The target was an acyl carrier protein from Pseudomonas, a member of a family of small proteins that carry growing acyl chains between enzymes.

Target sequence: MATKTEIKALLASKYGIKEDDILDDTPLSDIMGSDNKLGSYIKDQFDVELSTGELEGASNVDDLAKLLT

The binder was an antibody Fv, numbered sequentially along each chain.

Starting design: VH: QVHLVQSGSELKKPGASVKVSCKASGYTFTENSIKWVRQAPGQGLEWMGWIQPFLNFIAYAQGFTGRFVFSLDTSVDTAFLEISSLKTEDTGIYYCATKEVYEYDDEELYINGLAVWGRGTLVTVSS VL: QSVLTQPPSASGTPGQSVNISCSGSSSNIGDKDVYWYQQLPGTAPKLLIYRNNQRPSGVPDRFSGSKSDTSASLAISGLRSEDEADYYCATLPSMENPGLFGGGTKLTVL

The site comprised helix and loop residues from K14 to K37, together with E56, S59, N60 and K66. Initially, VH S33 hydrogen-bonded to target D30 and VH K35 formed a salt bridge with it. CDR-L1 lay along target S34 to K37, VL R51 paired with target E56, and CDR-L3 reached target Y15 and I17. All structures and outcomes here were computed, and none was measured. Each mutant was built on, and compared with, the best design so far, called the working design.

The first mutant, VL K32R, ranked worse. In CDR-L1, the lysine had packed against target S34 and D35, whereas the arginine version could not be placed reliably. Keeping a positive charge beside the aspartate was evidently not enough.

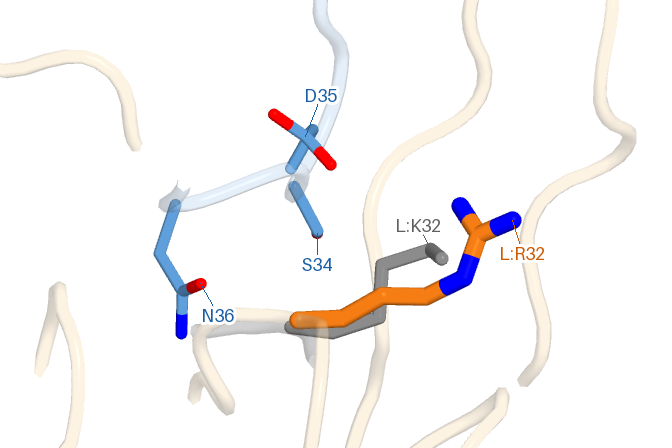
VL K32R near target S34, D35 and N36, with the old side chain gray, the new one orange and target residues blue. These views use one predicted model apiece and draw its polar contacts as dashes; the text goes by what most predictions agree on, which may be fewer bonds.

With VL K32L, the modelled interaction got stronger, and this became the working design. Leucine kept the packing on target S34 and D35, suggesting that the position needed no charge. VH Q52 gained a hydrogen bond to target D30 and VH K99 met target S29, although VL G30 and D31 lost their bonds to target N36 and K37.

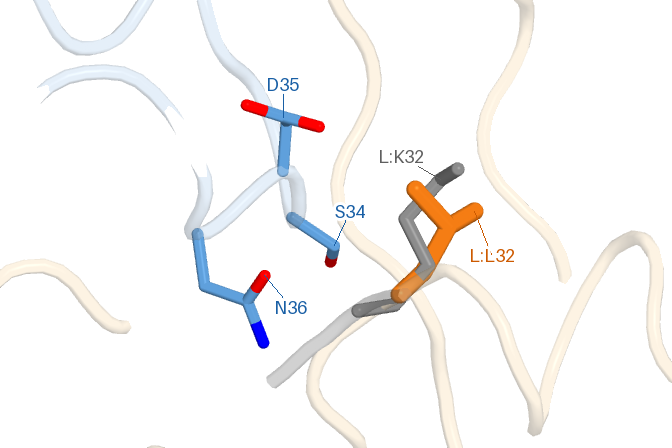
VL K32L beside target S34, D35 and N36.

VL D33Y ranked far worse. This CDR-L1 aspartate had hydrogen-bonded to target S34 through its backbone and also to target N36. The mutant had no dependable pose, perhaps because the loop as it stood could not accommodate the ring.

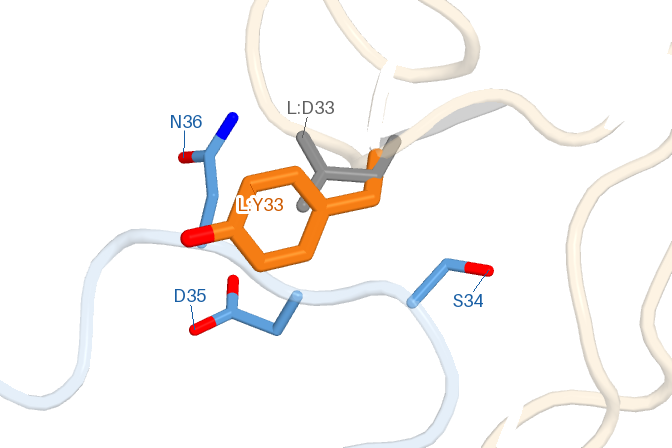
VL D33Y with target S34, D35 and N36.

The CDR-H3 pair VH K99E/E108Y was far inferior by the score. VH K99 had rested on target S29, while VH E108 had no stable contact. The resulting complex was too uncertain to interpret, and neither swap could be singled out.

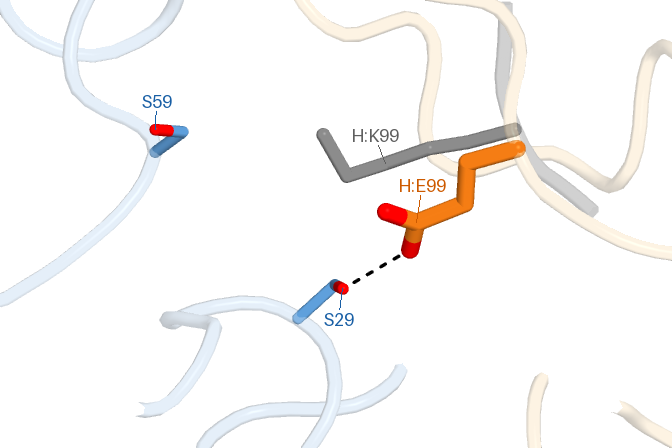
VH K99E near target S29 and S59.

Combining VH E108Y with VL D33Y also made the modelled interaction much weaker. No reliable arrangement replaced the bonds from VL D33 to target S34 and N36, so the VH tyrosine did not compensate for the VL one.

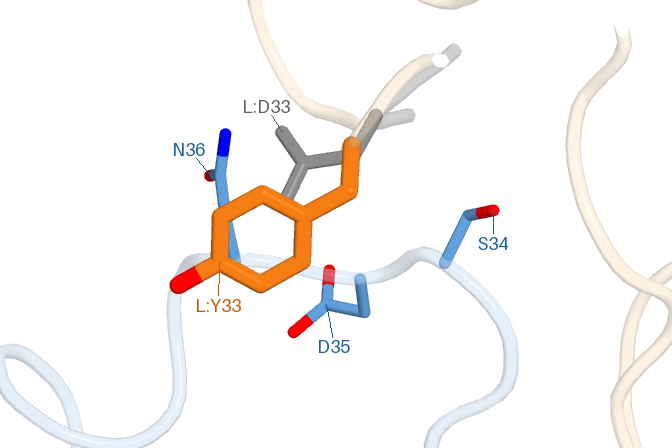
VL D33Y alongside target S34, D35 and N36.

VL R51F, in CDR-L2, ranked far worse. The arginine had formed a salt bridge with target E56, which phenylalanine cannot do, and the pose became uncertain. This design may have depended on that charge pair.

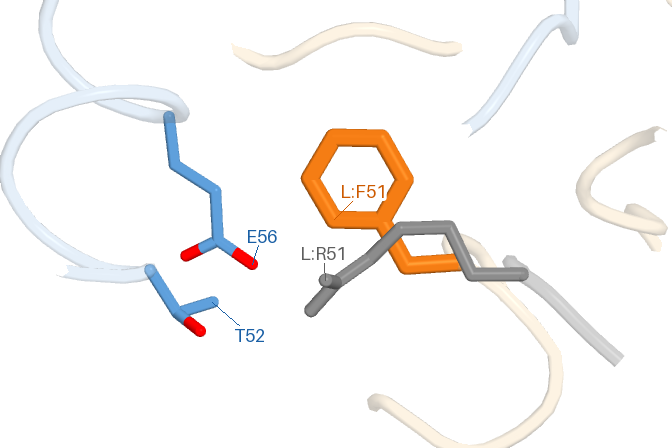
VL R51F near target T52 and E56.

VH E108Y with VL L32H/D33Y/E96I was superior by the score and became the working design. Histidine can both pack and hydrogen-bond: VL H32 kept the leucine's packing and added bonds to target S34, D35 and N36. VL Y33 retained the backbone pairing with target S34 and lay against N36. In CDR-L3, VL I96 packed on target Y15, which the glutamate had only grazed, while VH Y108 made no lasting contact. VL G30 and D31 regained their backbone bonds to target N36, though VH K35 lost its salt bridge. Since the two tyrosines together had ranked far worse, VL H32, I96 or both apparently made the difference.

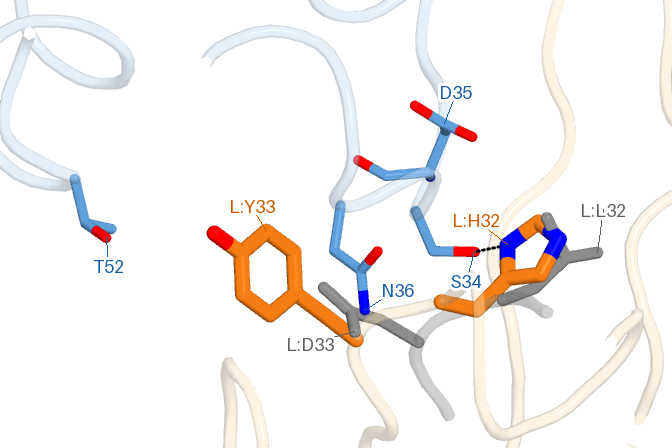
VL D33Y and L32H with target S34, D35, N36 and T52.

The modelled interaction got much weaker with VH F54L plus VL H32R. In CDR-H2, the leucine still touched target D25 and added L23. The arginine kept the backbone bond to target N36 but lost the histidine's hydrogen bonds to S34 and D35. This echoed the earlier arginine result, although the VH swap may have contributed.

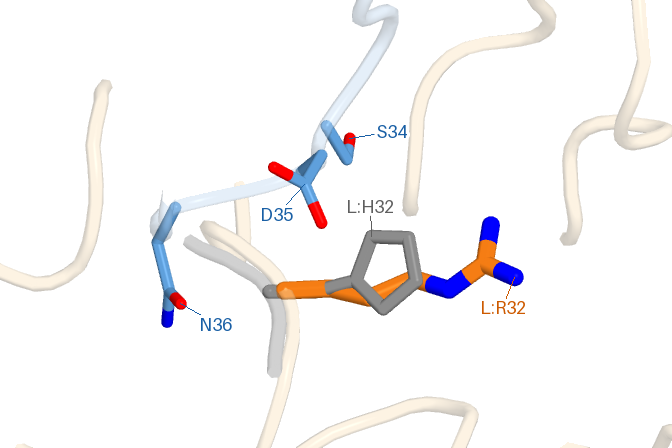
VL H32R beside target S34, D35 and N36.

VL D31E/T91E ranked worse. The longer acid at VL 31 preserved the backbone bond to target N36 and the salt bridge to K37, and VL 91 in CDR-L3 still only brushed target S34. At target D30, the VH K35 salt bridge returned while the VH Q52 hydrogen bond disappeared. These changes offered no clear explanation.

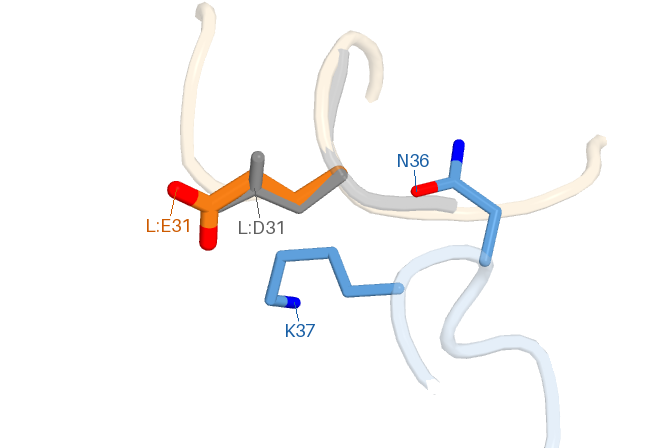
VL D31E with target N36 and K37.

VH K99E, now alone, ranked better and was carried forward. Glutamate hydrogen-bonded to target S29 as lysine had. VH K35 recovered its salt bridge with target D30, VH F54 reached target L23, and VL Y33 bonded to target E56. Removing a positive charge may have helped VH K35 settle, despite putting an acid near target D30. The swap had been part of a far inferior mutant before the VL changes, so its effect appeared to depend on context.

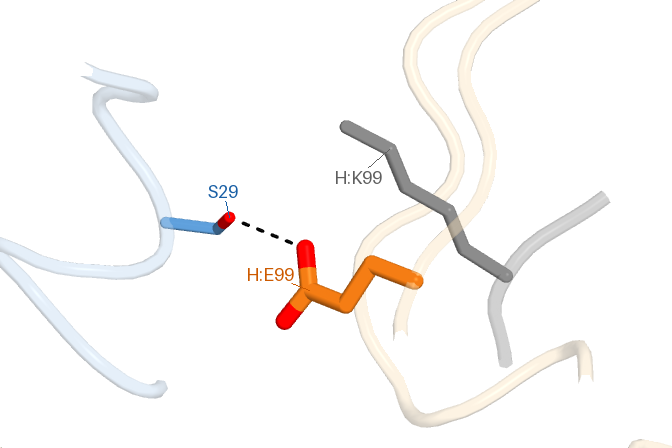
VH K99E next to target S29.

VH S33R with VL Y35V was far inferior by the score. The CDR-H1 serine had hydrogen-bonded to target D30, whereas the tyrosine had scarcely met target S34. No trustworthy pose emerged. Arginine may have been too large for this spot despite its complementary charge, but the swaps were not separated.

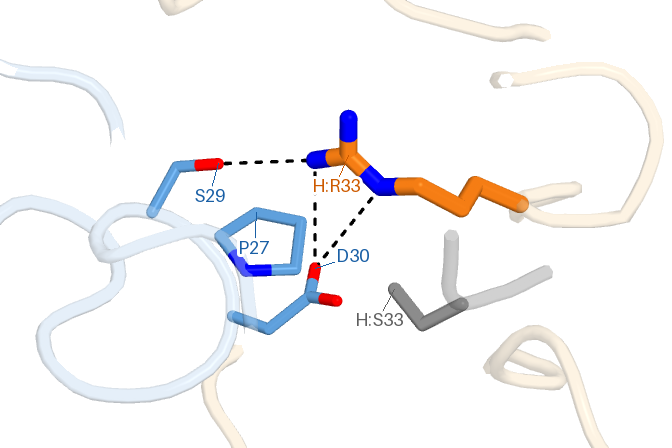
VH S33R near target P27, S29 and D30.

VH F54T with VL R51F strengthened the modelled interaction and gave the next working design. The small threonine kept only target L23 from a patch that had included D25, T26 and P27. VH Y110 now packed on target P27 and VH Q52 on D30, possibly helped by the freed space. VL F51 lay against target E56, which lost both its salt bridge and its bond to VL Y33. That salt bridge was thus dispensable in this setting, though neither swap could take sole credit.

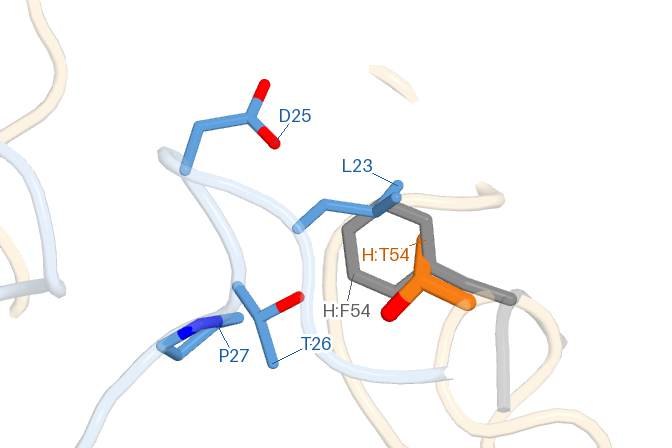
VH F54T with target L23, D25, T26 and P27.

VH F57R ranked far worse. Neither side chain at this CDR-H2 position made a stable target contact, yet VL D31 lost its packing and salt bridge with target K37. Direct contacts did not explain the result; the phenylalanine may have supported the binder's own structure.

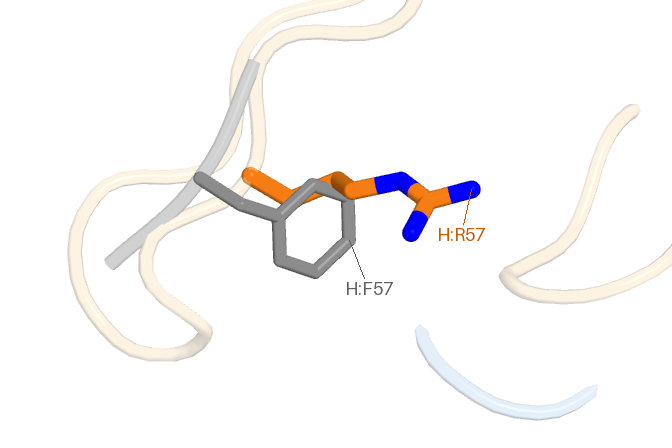
VH F57R, with no target residue close enough to be drawn.

VL M95F left the ranking essentially unchanged and was not adopted. Both side chains packed on target I17, suggesting that this CDR-L3 position accepted either hydrophobic shape.

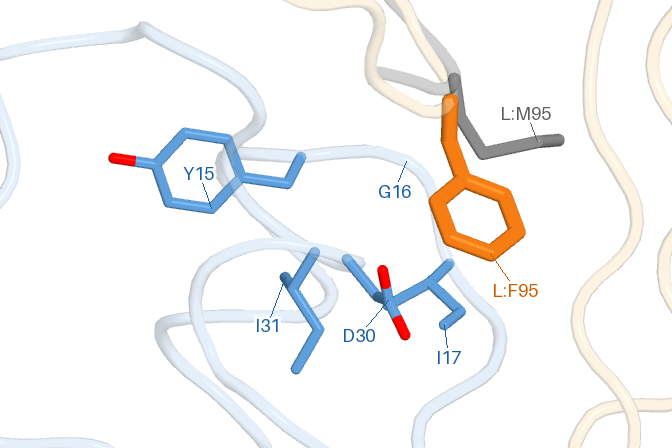
VL M95F among target Y15, G16, I17, D30 and I31.

With VL F51I, the modelled interaction got weaker. Isoleucine still touched target E56, so the contacts gave no explanation. A flat ring may have covered the glutamate better than a branched side chain.

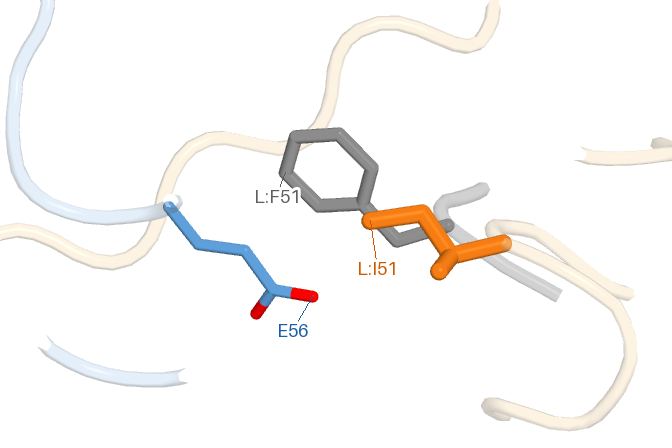
VL F51I beside target E56.

VH E31R/L109E was superior by the score and was kept. In CDR-H1, VH E31 had sat near the like charge of target D25, and arginine replaced that repulsion with packing and a salt bridge. VH 109 in CDR-H3 remained marginal at target S59, and VH E99 no longer crowded target D30. The charge reversal was the likelier cause, although it was not tested alone.

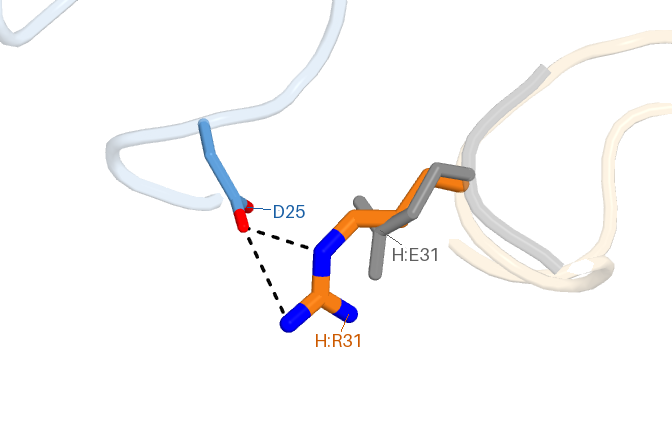
VH E31R with target D25.

This mutant was the best overall and ranked far better than the start, with a confidently predicted interface. It carried VH E31R/F54T/K99E/E108Y/L109E and VL K32H/D33Y/R51F/E96I.

Final design: VH: QVHLVQSGSELKKPGASVKVSCKASGYTFTRNSIKWVRQAPGQGLEWMGWIQPTLNFIAYAQGFTGRFVFSLDTSVDTAFLEISSLKTEDTGIYYCATEEVYEYDDEYEYINGLAVWGRGTLVTVSS VL: QSVLTQPPSASGTPGQSVNISCSGSSSNIGDHYVYWYQQLPGTAPKLLIYFNNQRPSGVPDRFSGSKSDTSASLAISGLRSEDEADYYCATLPSMINPGLFGGGTKLTVL

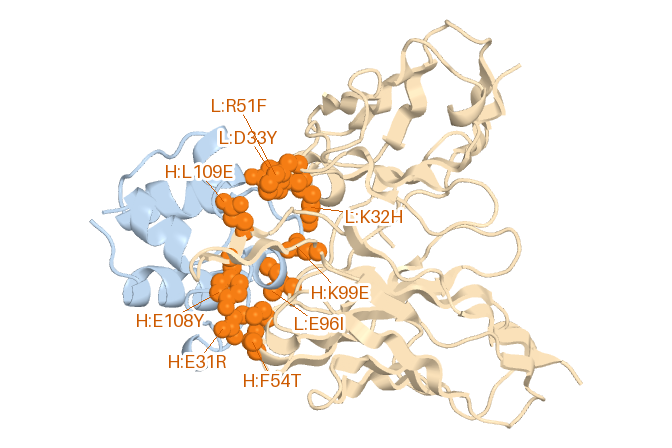
The final complex, with the target pale blue, the binder pale orange and side chains that differ from the start as orange spheres.

Overall, the predictions favored polar partners for the target's acidic stretch: a small hydrogen-bonding residue at VH 33, lysine at VH 35 and glutamine at VH 52 around target D30, arginine at VH 31 for D25, and glutamate at VH 99 for S29. Target S34 to N36 was held largely by the backbone of VL 30 to 33 and VL L92, with histidine at VL 32 and, in its company, tyrosine at VL 33. Hydrophobic side chains suited the remaining patches, with VH L55 on target I17 and I22, methionine or phenylalanine at VL 95 on I17, and VL I96 on Y15. In the final model, VH Y108 and Y110 covered target D25, P27 and S59, and VH E107 paired with K66.

The predictions argued against arginine at VL 32 or VH 57, isoleucine in place of phenylalanine at VL 51 and, less certainly, a bulky residue at VH 33 or an acid at VH 31 facing target D25. They also cautioned against moving VL Y33, VL F51 or VH E99 into another design without their accompanying swaps, since each ranked well in one setting and poorly in another.